The target is a thioesterase domain-containing protein from Bacteroidota. Its site combines the N-terminal helix, a second helix and nearby loops, including the C-terminal tail, and offers aliphatic and tyrosine side chains bordered by polar groups.

Target sequence: MSNIIIDYLKNEINKPITKSVSPSSLWLKGTLLEVEEGYCAISYKIRKEMSNPLGTIQGGVMAALIDDTMGLAFYTLYQQQMFTTTNLNVNYLFGAKVDEIVVVKAKVVRIGKKIANIECKVYNEKNDIITTSTSNLVVTSVKVAATLPDEKASVLNG

The binder is a nanobody, which starts as: QVQLVESGGGLVQPGGSLRLSCAASRSLSSFNFVGWYRQAPGKERESVASHLRGLPPSYADSVKGRFTISRDNAKNTVYLQMNSLKPEDTAVYYCTTFSFSERRQSWGQGTQVTVSS

Folding the sequences together gives this model.
Amino acid sequence: MSNIIIDYLKNEINKPITKSVSPSSLWLKGTLLEVEEGYCAISYKIRKEMSNPLGTIQGGVMAALIDDTMGLAFYTLYQQQMFTTTNLNVNYLFGAKVDEIVVVKAKVVRIGKKIANIECKVYNEKNDIITTSTSNLVVTSVKVAATLPDEKASVLNG
Amino acid sequence: QVQLVESGGGLVQPGGSLRLSCAASRSLSSFNFVGWYRQAPGKERESVASHLRGLPPSYADSVKGRFTISRDNAKNTVYLQMNSLKPEDTAVYYCTTFSFSERRQSWGQGTQVTVSS
Repeated sequence: MSNIIIDYLKNEINKPITKSVSPSSLWLKGTLLEVEEGYCAISYKIRKEMSNPLGTIQGGVMAALIDDTMGLAFYTLYQQQMFTTTNLNVNYLFGAKVDEIVVVKAKVVRIGKKIANIECKVYNEKNDIITTSTSNLVVTSVKVAATLPDEKASVLNG
Repeated sequence: QVQLVESGGGLVQPGGSLRLSCAASRSLSSFNFVGWYRQAPGKERESVASHLRGLPPSYADSVKGRFTISRDNAKNTVYLQMNSLKPEDTAVYYCTTFSFSERRQSWGQGTQVTVSS
């Protein structure tokens, strides 16, 4: 069985993430760097509106980058059912300043019938790890196909 | 299972245009993914253009700006409009669909596109 999500995403490598099934991704303005089954890497430039009073990325915004990247890594496994996040645990090891580029790398560690586990590390421009994180997702009764809107095709393509 | 039949291929001069069609034997609205792939002699099959439900079309860098994928759900047909064709676009073009609920990918038989001066 081919992984059509990987095929789609490979054409988007090194391009801004301006379109997503998750609207919050549009605000984050990441660039897709790498994608494989259960894995992705996204870069983000730290913007002034993401910062705390010390001029480094606010912890809640860092968590948003992590959650978004974990979501994409999980999406590459194209589950039939929706999973929802039950926790996100972040270890903040070092800050990132406004205008710095960080790379967020998420990997699905395990996917079972009911529970999935994902880990994520964030790297600064020196390739030092500045956060480590884990998350659990739990399966819901909602099917993926039921949650995505159909894109209406143009009838003028005749 | 769905049957896919491509048409619209042929011989065209560089700079020309072709429109490929892919007729599906059942409703396209039941598929999460539709796409066009191509395979040139001696090369691996590559993704050219695709549409994943809920997202806009995605294109290989080599065809961006020249090719457009679209579909007409009323006619159960997927299209690939190919403009400004180059000799490098010469290949057999395949239509494919995928359903998350059935976890099944289907392929057409292919249509030849030849671009030569």

The structures and effects on binding described here come from computation, so they are plausible guesses rather than measurements. Residues are numbered sequentially along each chain, and each step edits the best design so far.

## Step 1: CDR2 and CDR3

With R53S and S101A, the design ranks about the same as the start. The binder's Arg53 lies against target Leu148, whereas serine hydrogen-bonds to the backbone of target Thr147, possibly an even trade. Position 101 bonds to target Gln80 through its backbone, which alanine can do too. Neither edit is kept.

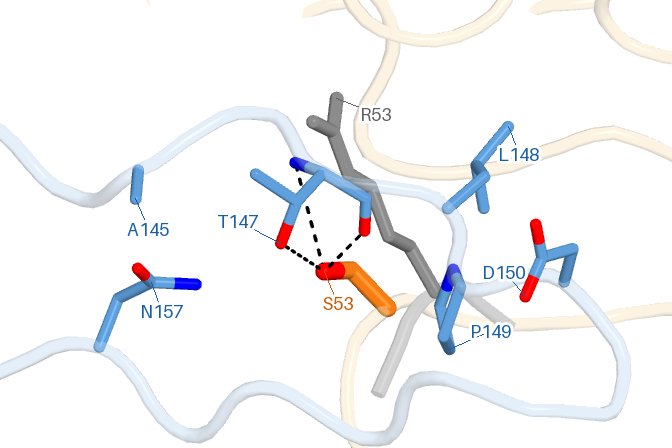
R53S beside target Thr147 and Leu148, with the old side chain gray, the new one orange and target residues blue. Only one of the repeated predictions is pictured each time, with dashes for its possible hydrogen bonds; some don't hold up in repeat predictions, and the text doesn't count them.

## Step 2: Three hydrophobic positions

F33V, L52I and L55Y are predicted to impair binding. Val33 still meets target Ile4, but Ile52 loses target Tyr75, and Tyr55 gives up the leucine's contacts with target Tyr8 and Ser20, retaining Val21. The nanobody also shifts on the target, making it hard to blame any one edit. The starting design stays.

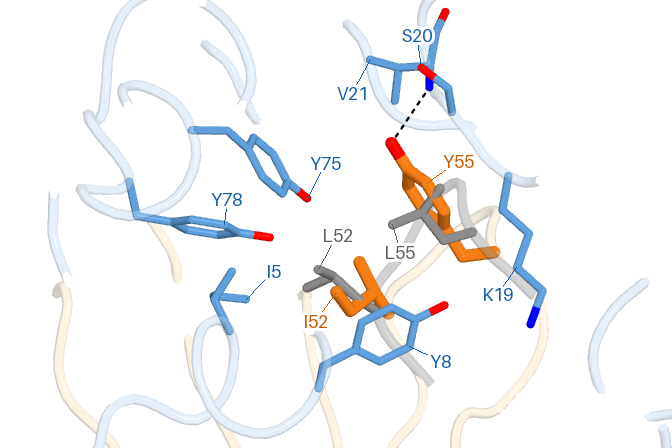
L55Y and L52I near target Ile5, Tyr8, Val21 and Tyr75.

## Step 3: Positions 55, 56 and 101

Next come L55F, P56G and S101A, and predicted affinity rises. Phe55 keeps the leucine's contacts with target Tyr8, Ser20 and Val21, reaches Leu72 and Tyr75, and adds a backbone hydrogen bond to Tyr8. Gly56 loses the proline's contact with target Lys19, but both it and Ala101 preserve their backbone bonds.

The phenyl ring plausibly fills this hydrophobic patch more fully, perhaps helped by a flexible glycine next door. All three edits carry forward.

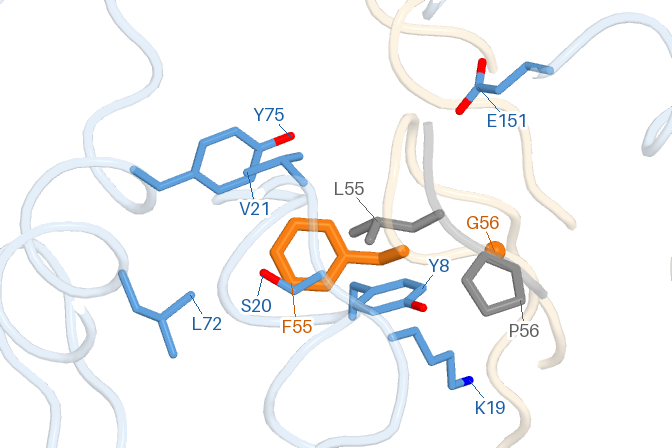
L55F and P56G among target Tyr8, Val21, Leu72 and Tyr75.

## Step 4: An edit in each CDR

The combination of F33L, G56F and F100S ranks far worse. The variant cannot be placed reliably, so only the old contacts offer clues. The binder's Phe100 rests against target Ile5, Tyr75, Tyr78 and Val144, a surface that a small, polar serine is unlikely to cover. Removing the ring at 33 or crowding position 56 could also disturb contacts with target Tyr8. The edits are dropped.

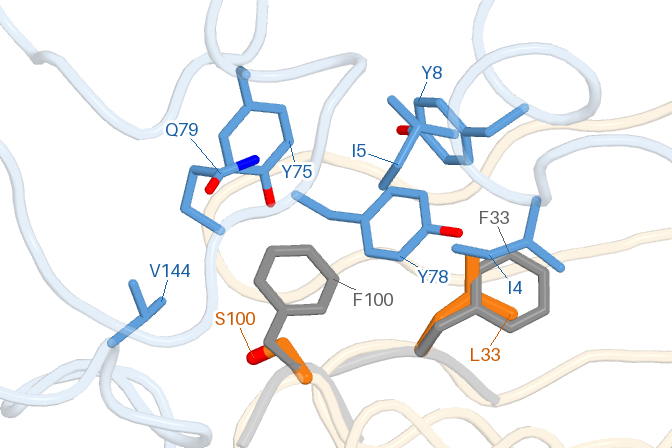
F100S and F33L, laid onto the earlier design's pose, near target Ile4, Ile5 and Tyr78.

## Step 5: Positions 52 and 103

L52V with R103D is expected to give a much weaker binder, and its position on the target is uncertain. Valine may be too short to replace Leu52 against target Ile5, Tyr8 and Tyr75. Aspartate lacks the reach of Arg103, which lies along target Tyr78 and Gln80, and cannot donate its hydrogen bond to the Tyr78 backbone. The step 3 design stands.

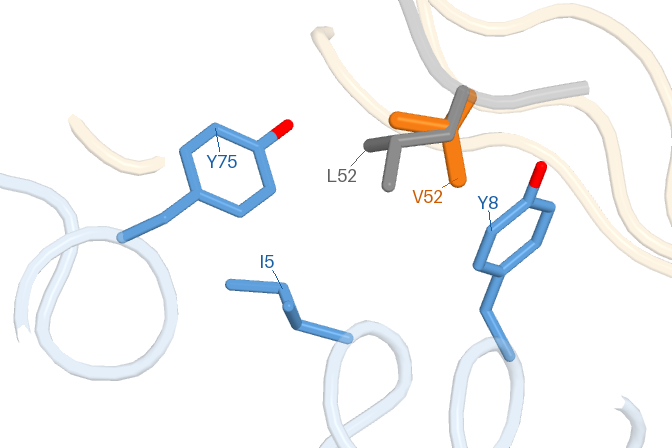
L52V beside target Ile5, Tyr8 and Tyr75.

## Step 6: Two arginines

For R53S and R103K, the predicted effect is positive. Ser53 exchanges the arginine's packing along target Ala146 to Leu148 for a hydrogen bond to the Thr147 backbone. Lys103 keeps a long, positive side chain against target Gln80 but loses touch with Tyr78.

These contacts do not clearly explain the gain. R53S was part of a neutral pair in step 1, so the lysine or the remodelled CDR2 may matter. Both edits are kept.

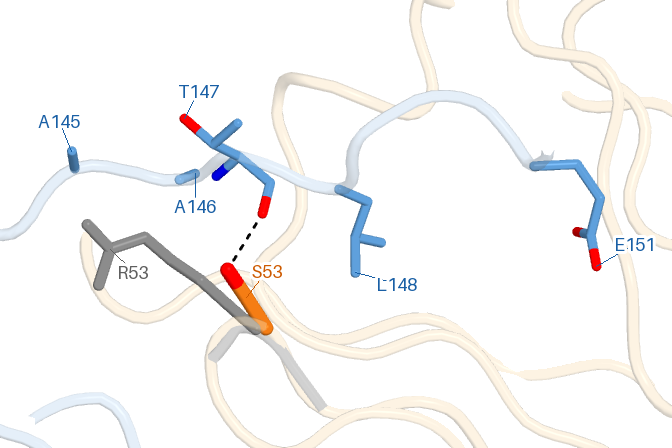
R53S alongside target Ala146, Thr147 and Leu148.

## Step 7: Changes of charge

With S29E, N32K and E102S, predicted affinity falls sharply. The binder's Asn32 hydrogen-bonds to the backbone of target Ala145; lysine loses that bond while still touching Ala146. Positions 29 and 102 only graze the target beforehand. A short amide may suit the tail better than a long, charged chain, though no edit is isolated here. None is retained.

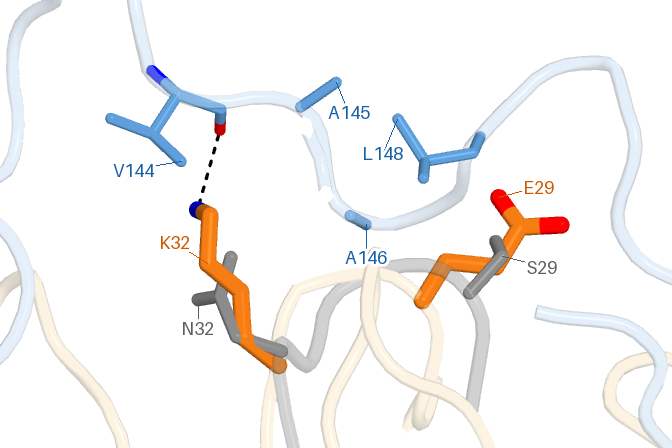
N32K and S29E near target Ala145, Ala146 and Leu148.

## Step 8: Larger aromatics

L28W, S53W and F100Y together rank far worse. Trp28 finds no stable contact. Trp53 trades the serine's bond to target Thr147 for broad packing that includes Val21, Tyr75 and Val144. Tyr100 leaves target Ile5 and Tyr75 for Gln79 and Gln80, and the binder's Tyr37 loses target Asp7.

The added bulk seems to create contacts at the expense of established ones. The step 6 design remains the best so far.

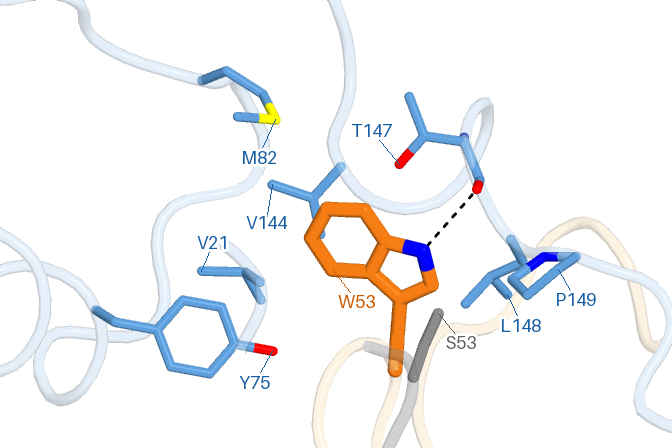
S53W among target Val21, Tyr75, Val144 and Thr147.

## Step 9: Charges in CDR2

The predicted effect of L52R, G54D and Y59R is strongly negative, and no dependable model of the complex emerges. Arg52 would put a charge where leucine meets target Ile5, Tyr8 and Tyr75, probably at a high cost in lost hydration. Asp54 might disrupt the glycine's backbone bond to target Val21, while the binder's Tyr59 has little contact to lose. All three are discarded.

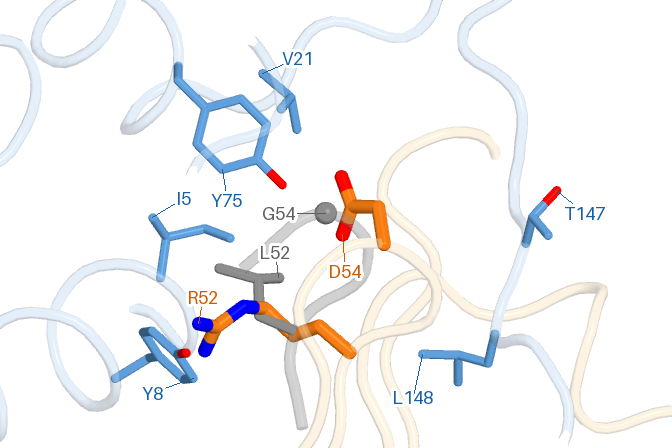
L52R and G54D, laid onto the earlier design's pose, near target Tyr8, Val21 and Tyr75.

## Step 10: Aliphatic side chains

F33V, L52I and S58A are predicted to improve binding. Val33 keeps target Ile4, and Ile52 keeps target Ile5, Tyr8 and Tyr75. Ala58 still sits against target Tyr8 and Glu12, though without the serine's hydrogen bond. Elsewhere, the binder's Tyr37 gains target Ile4, and its Ser53 bonds to target Glu151 and the Ala146 backbone.

The new shapes may let the surfaces settle together. F33V and L52I also appeared in step 2, so their company evidently matters. All three edits carry forward.

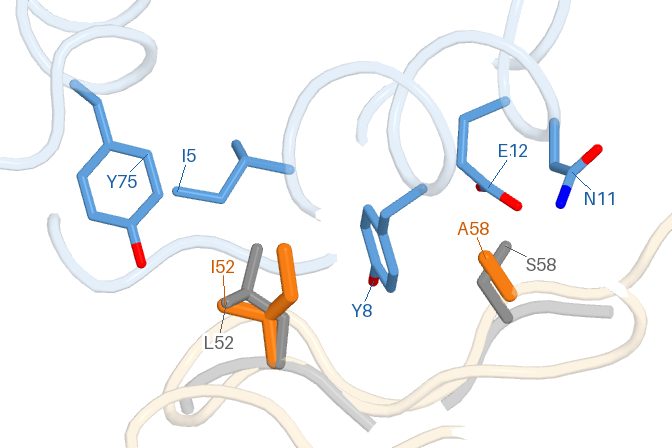
L52I and S58A beside target Ile5, Tyr8, Glu12 and Tyr75.

## Step 11: Positions 32 and 58

Pairing N32K with A58S ranks far worse. Ser58 regains its bond to target Glu12 and adds one to the Tyr8 backbone. Lys32, however, leaves target Ala145 and Ala146 for Tyr75, and the binder's Ser53 loses its bonds to the tail's backbone. Gains on the helix apparently fail to offset losses on the tail, and the pair is dropped.

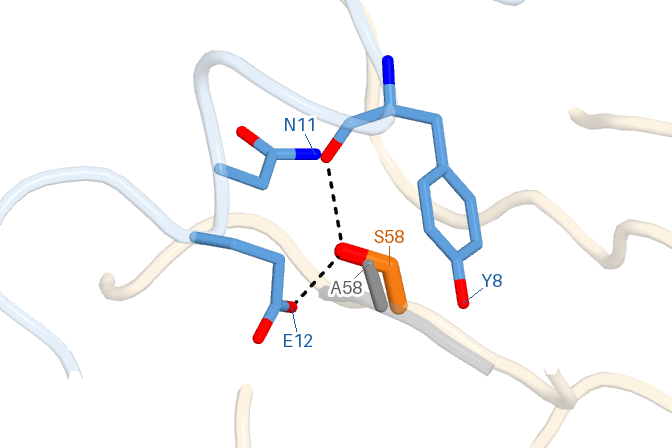
A58S next to target Tyr8, Asn11 and Glu12.

## Step 12: Positions 32, 58 and 102

A design with N32K, A58S and E102S is expected to be a far weaker binder. Ser58 bonds to the helix again, and Ser102 has no lasting contact. Lys32 keeps the bond to target Ala145 this time, so losing it cannot be the whole story. Nearby, the binder's Ser29 and Ser53 lose bonds to target Thr147 and Ala146 respectively, suggesting that lysine unsettles its surroundings. The step 10 design stays.

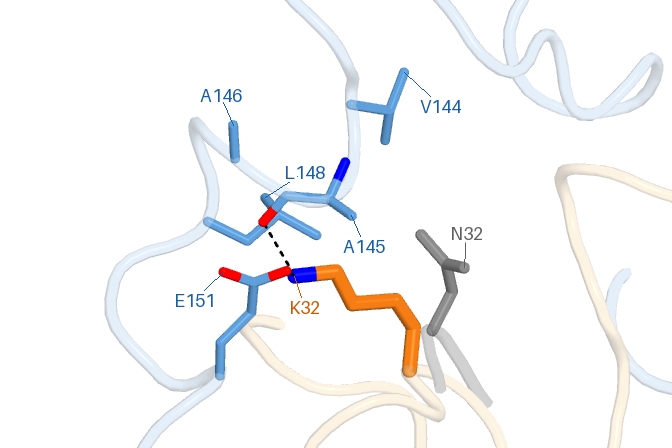
N32K beside target Val144, Ala145 and Ala146.

## Step 13: Positions 29, 32 and 58

When S29E, N32K and A58S are combined, predicted affinity falls steeply. Glu29 loses the serine's backbone bond to target Thr147, and Lys32 loses the bond to target Ala145. The binder's Ser53 also gives up bonds to target Ala146, Leu148 and Glu151. Ser58 recovers its helix bonds, but the loosened tail seems to count for more. Nothing is carried forward.

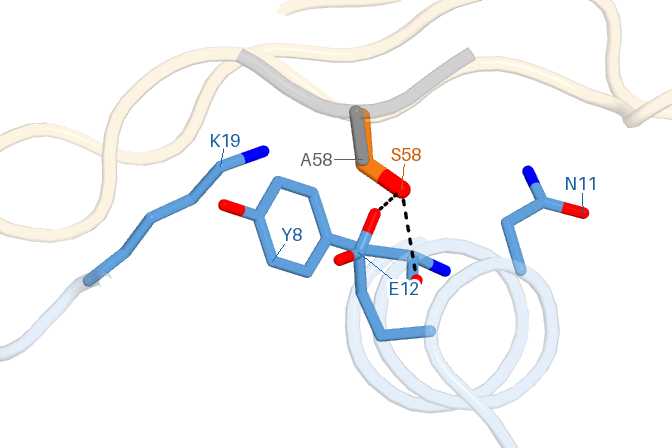
A58S with target Tyr8, Asn11, Glu12 and Lys19.

## Step 14: Positions 29 and 31

S29E and F31L are predicted to impair binding greatly. Glu29 again lacks the backbone bond to target Thr147, while Leu31, like the phenylalanine, only brushes target Ala146 and Thr147. So small a change in contacts hardly explains the result; Phe31 may help shape CDR1, or the new charge may be unwelcome. Both edits are set aside.

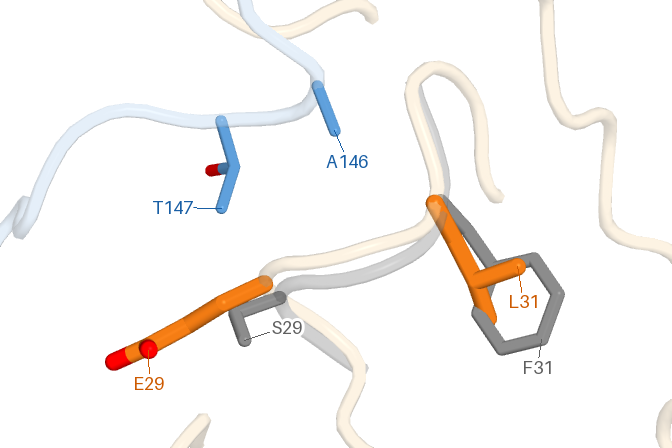
S29E and F31L near target Ala146 and Thr147.

## Step 15: Positions 31 and 32

F31L plus N32K has a strongly negative predicted effect. Leu31 makes no consistent contact, and Lys32 merely skims target Ala145 and Asp150, without the asparagine's hydrogen bond. The binder's Ser29 loses its bond to target Thr147, and its Ile52 loses target Ile5 and Tyr75, so changes in CDR1 appear to spread across the interface. Neither edit is kept.

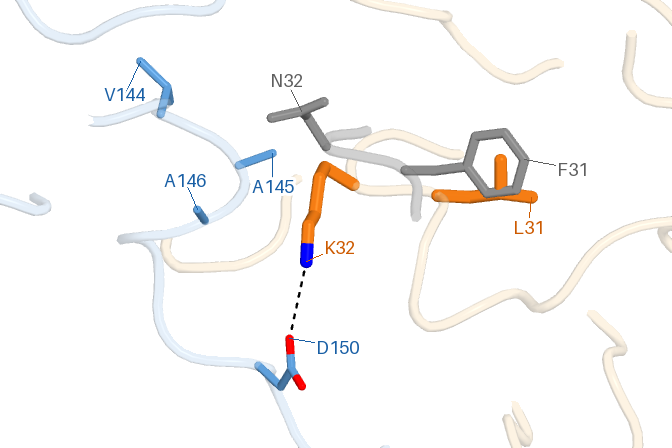
N32K and F31L near target Ala145, Ala146 and Asp150.

## What this target wants

The best design overall comes from step 10. It carries F33V, L52I, R53S, L55F, P56G, S58A, S101A and R103K, ranks far better than the start, and has a confidently predicted interface.

Final sequence: QVQLVESGGGLVQPGGSLRLSCAASRSLSSFNVVGWYRQAPGKERESVASHISGFGPAYADSVKGRFTISRDNAKNTVYLQMNSLKPEDTAVYYCTTFSFAEKRQSWGQGTQVTVSS

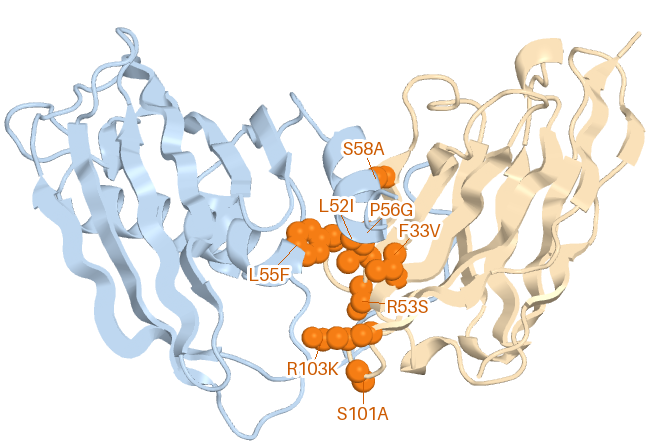
The final complex, with the target pale blue, the binder pale orange and side chains that differ from the start as orange spheres.

The predictions favor a hydrophobic center. The binder's Ile52 and Phe55 cover target Tyr8 and Tyr75, its Phe98 and Phe100 span target Ile4, Ile5 and Tyr78, and valine at 33 suffices against target Ile4. Small residues suit binder positions 56 and 58, and a long, positive one suits 103.

Around that center, they favor short, neutral polar residues at binder positions 29, 32 and 53, hydrogen-bonded to the target's tail, with Phe31 left in place. Framework residues Tyr37, Ser47 and Asp61 add polar links to target Asp7, Asn11 and Lys15.

Because edits always came in groups, what to avoid is an inference. The predictions disfavor every design with Lys32 or Glu29, as well as combinations that shorten or charge position 52, put tyrosine at 55, add large aromatics at 53 or 56, or replace Phe100.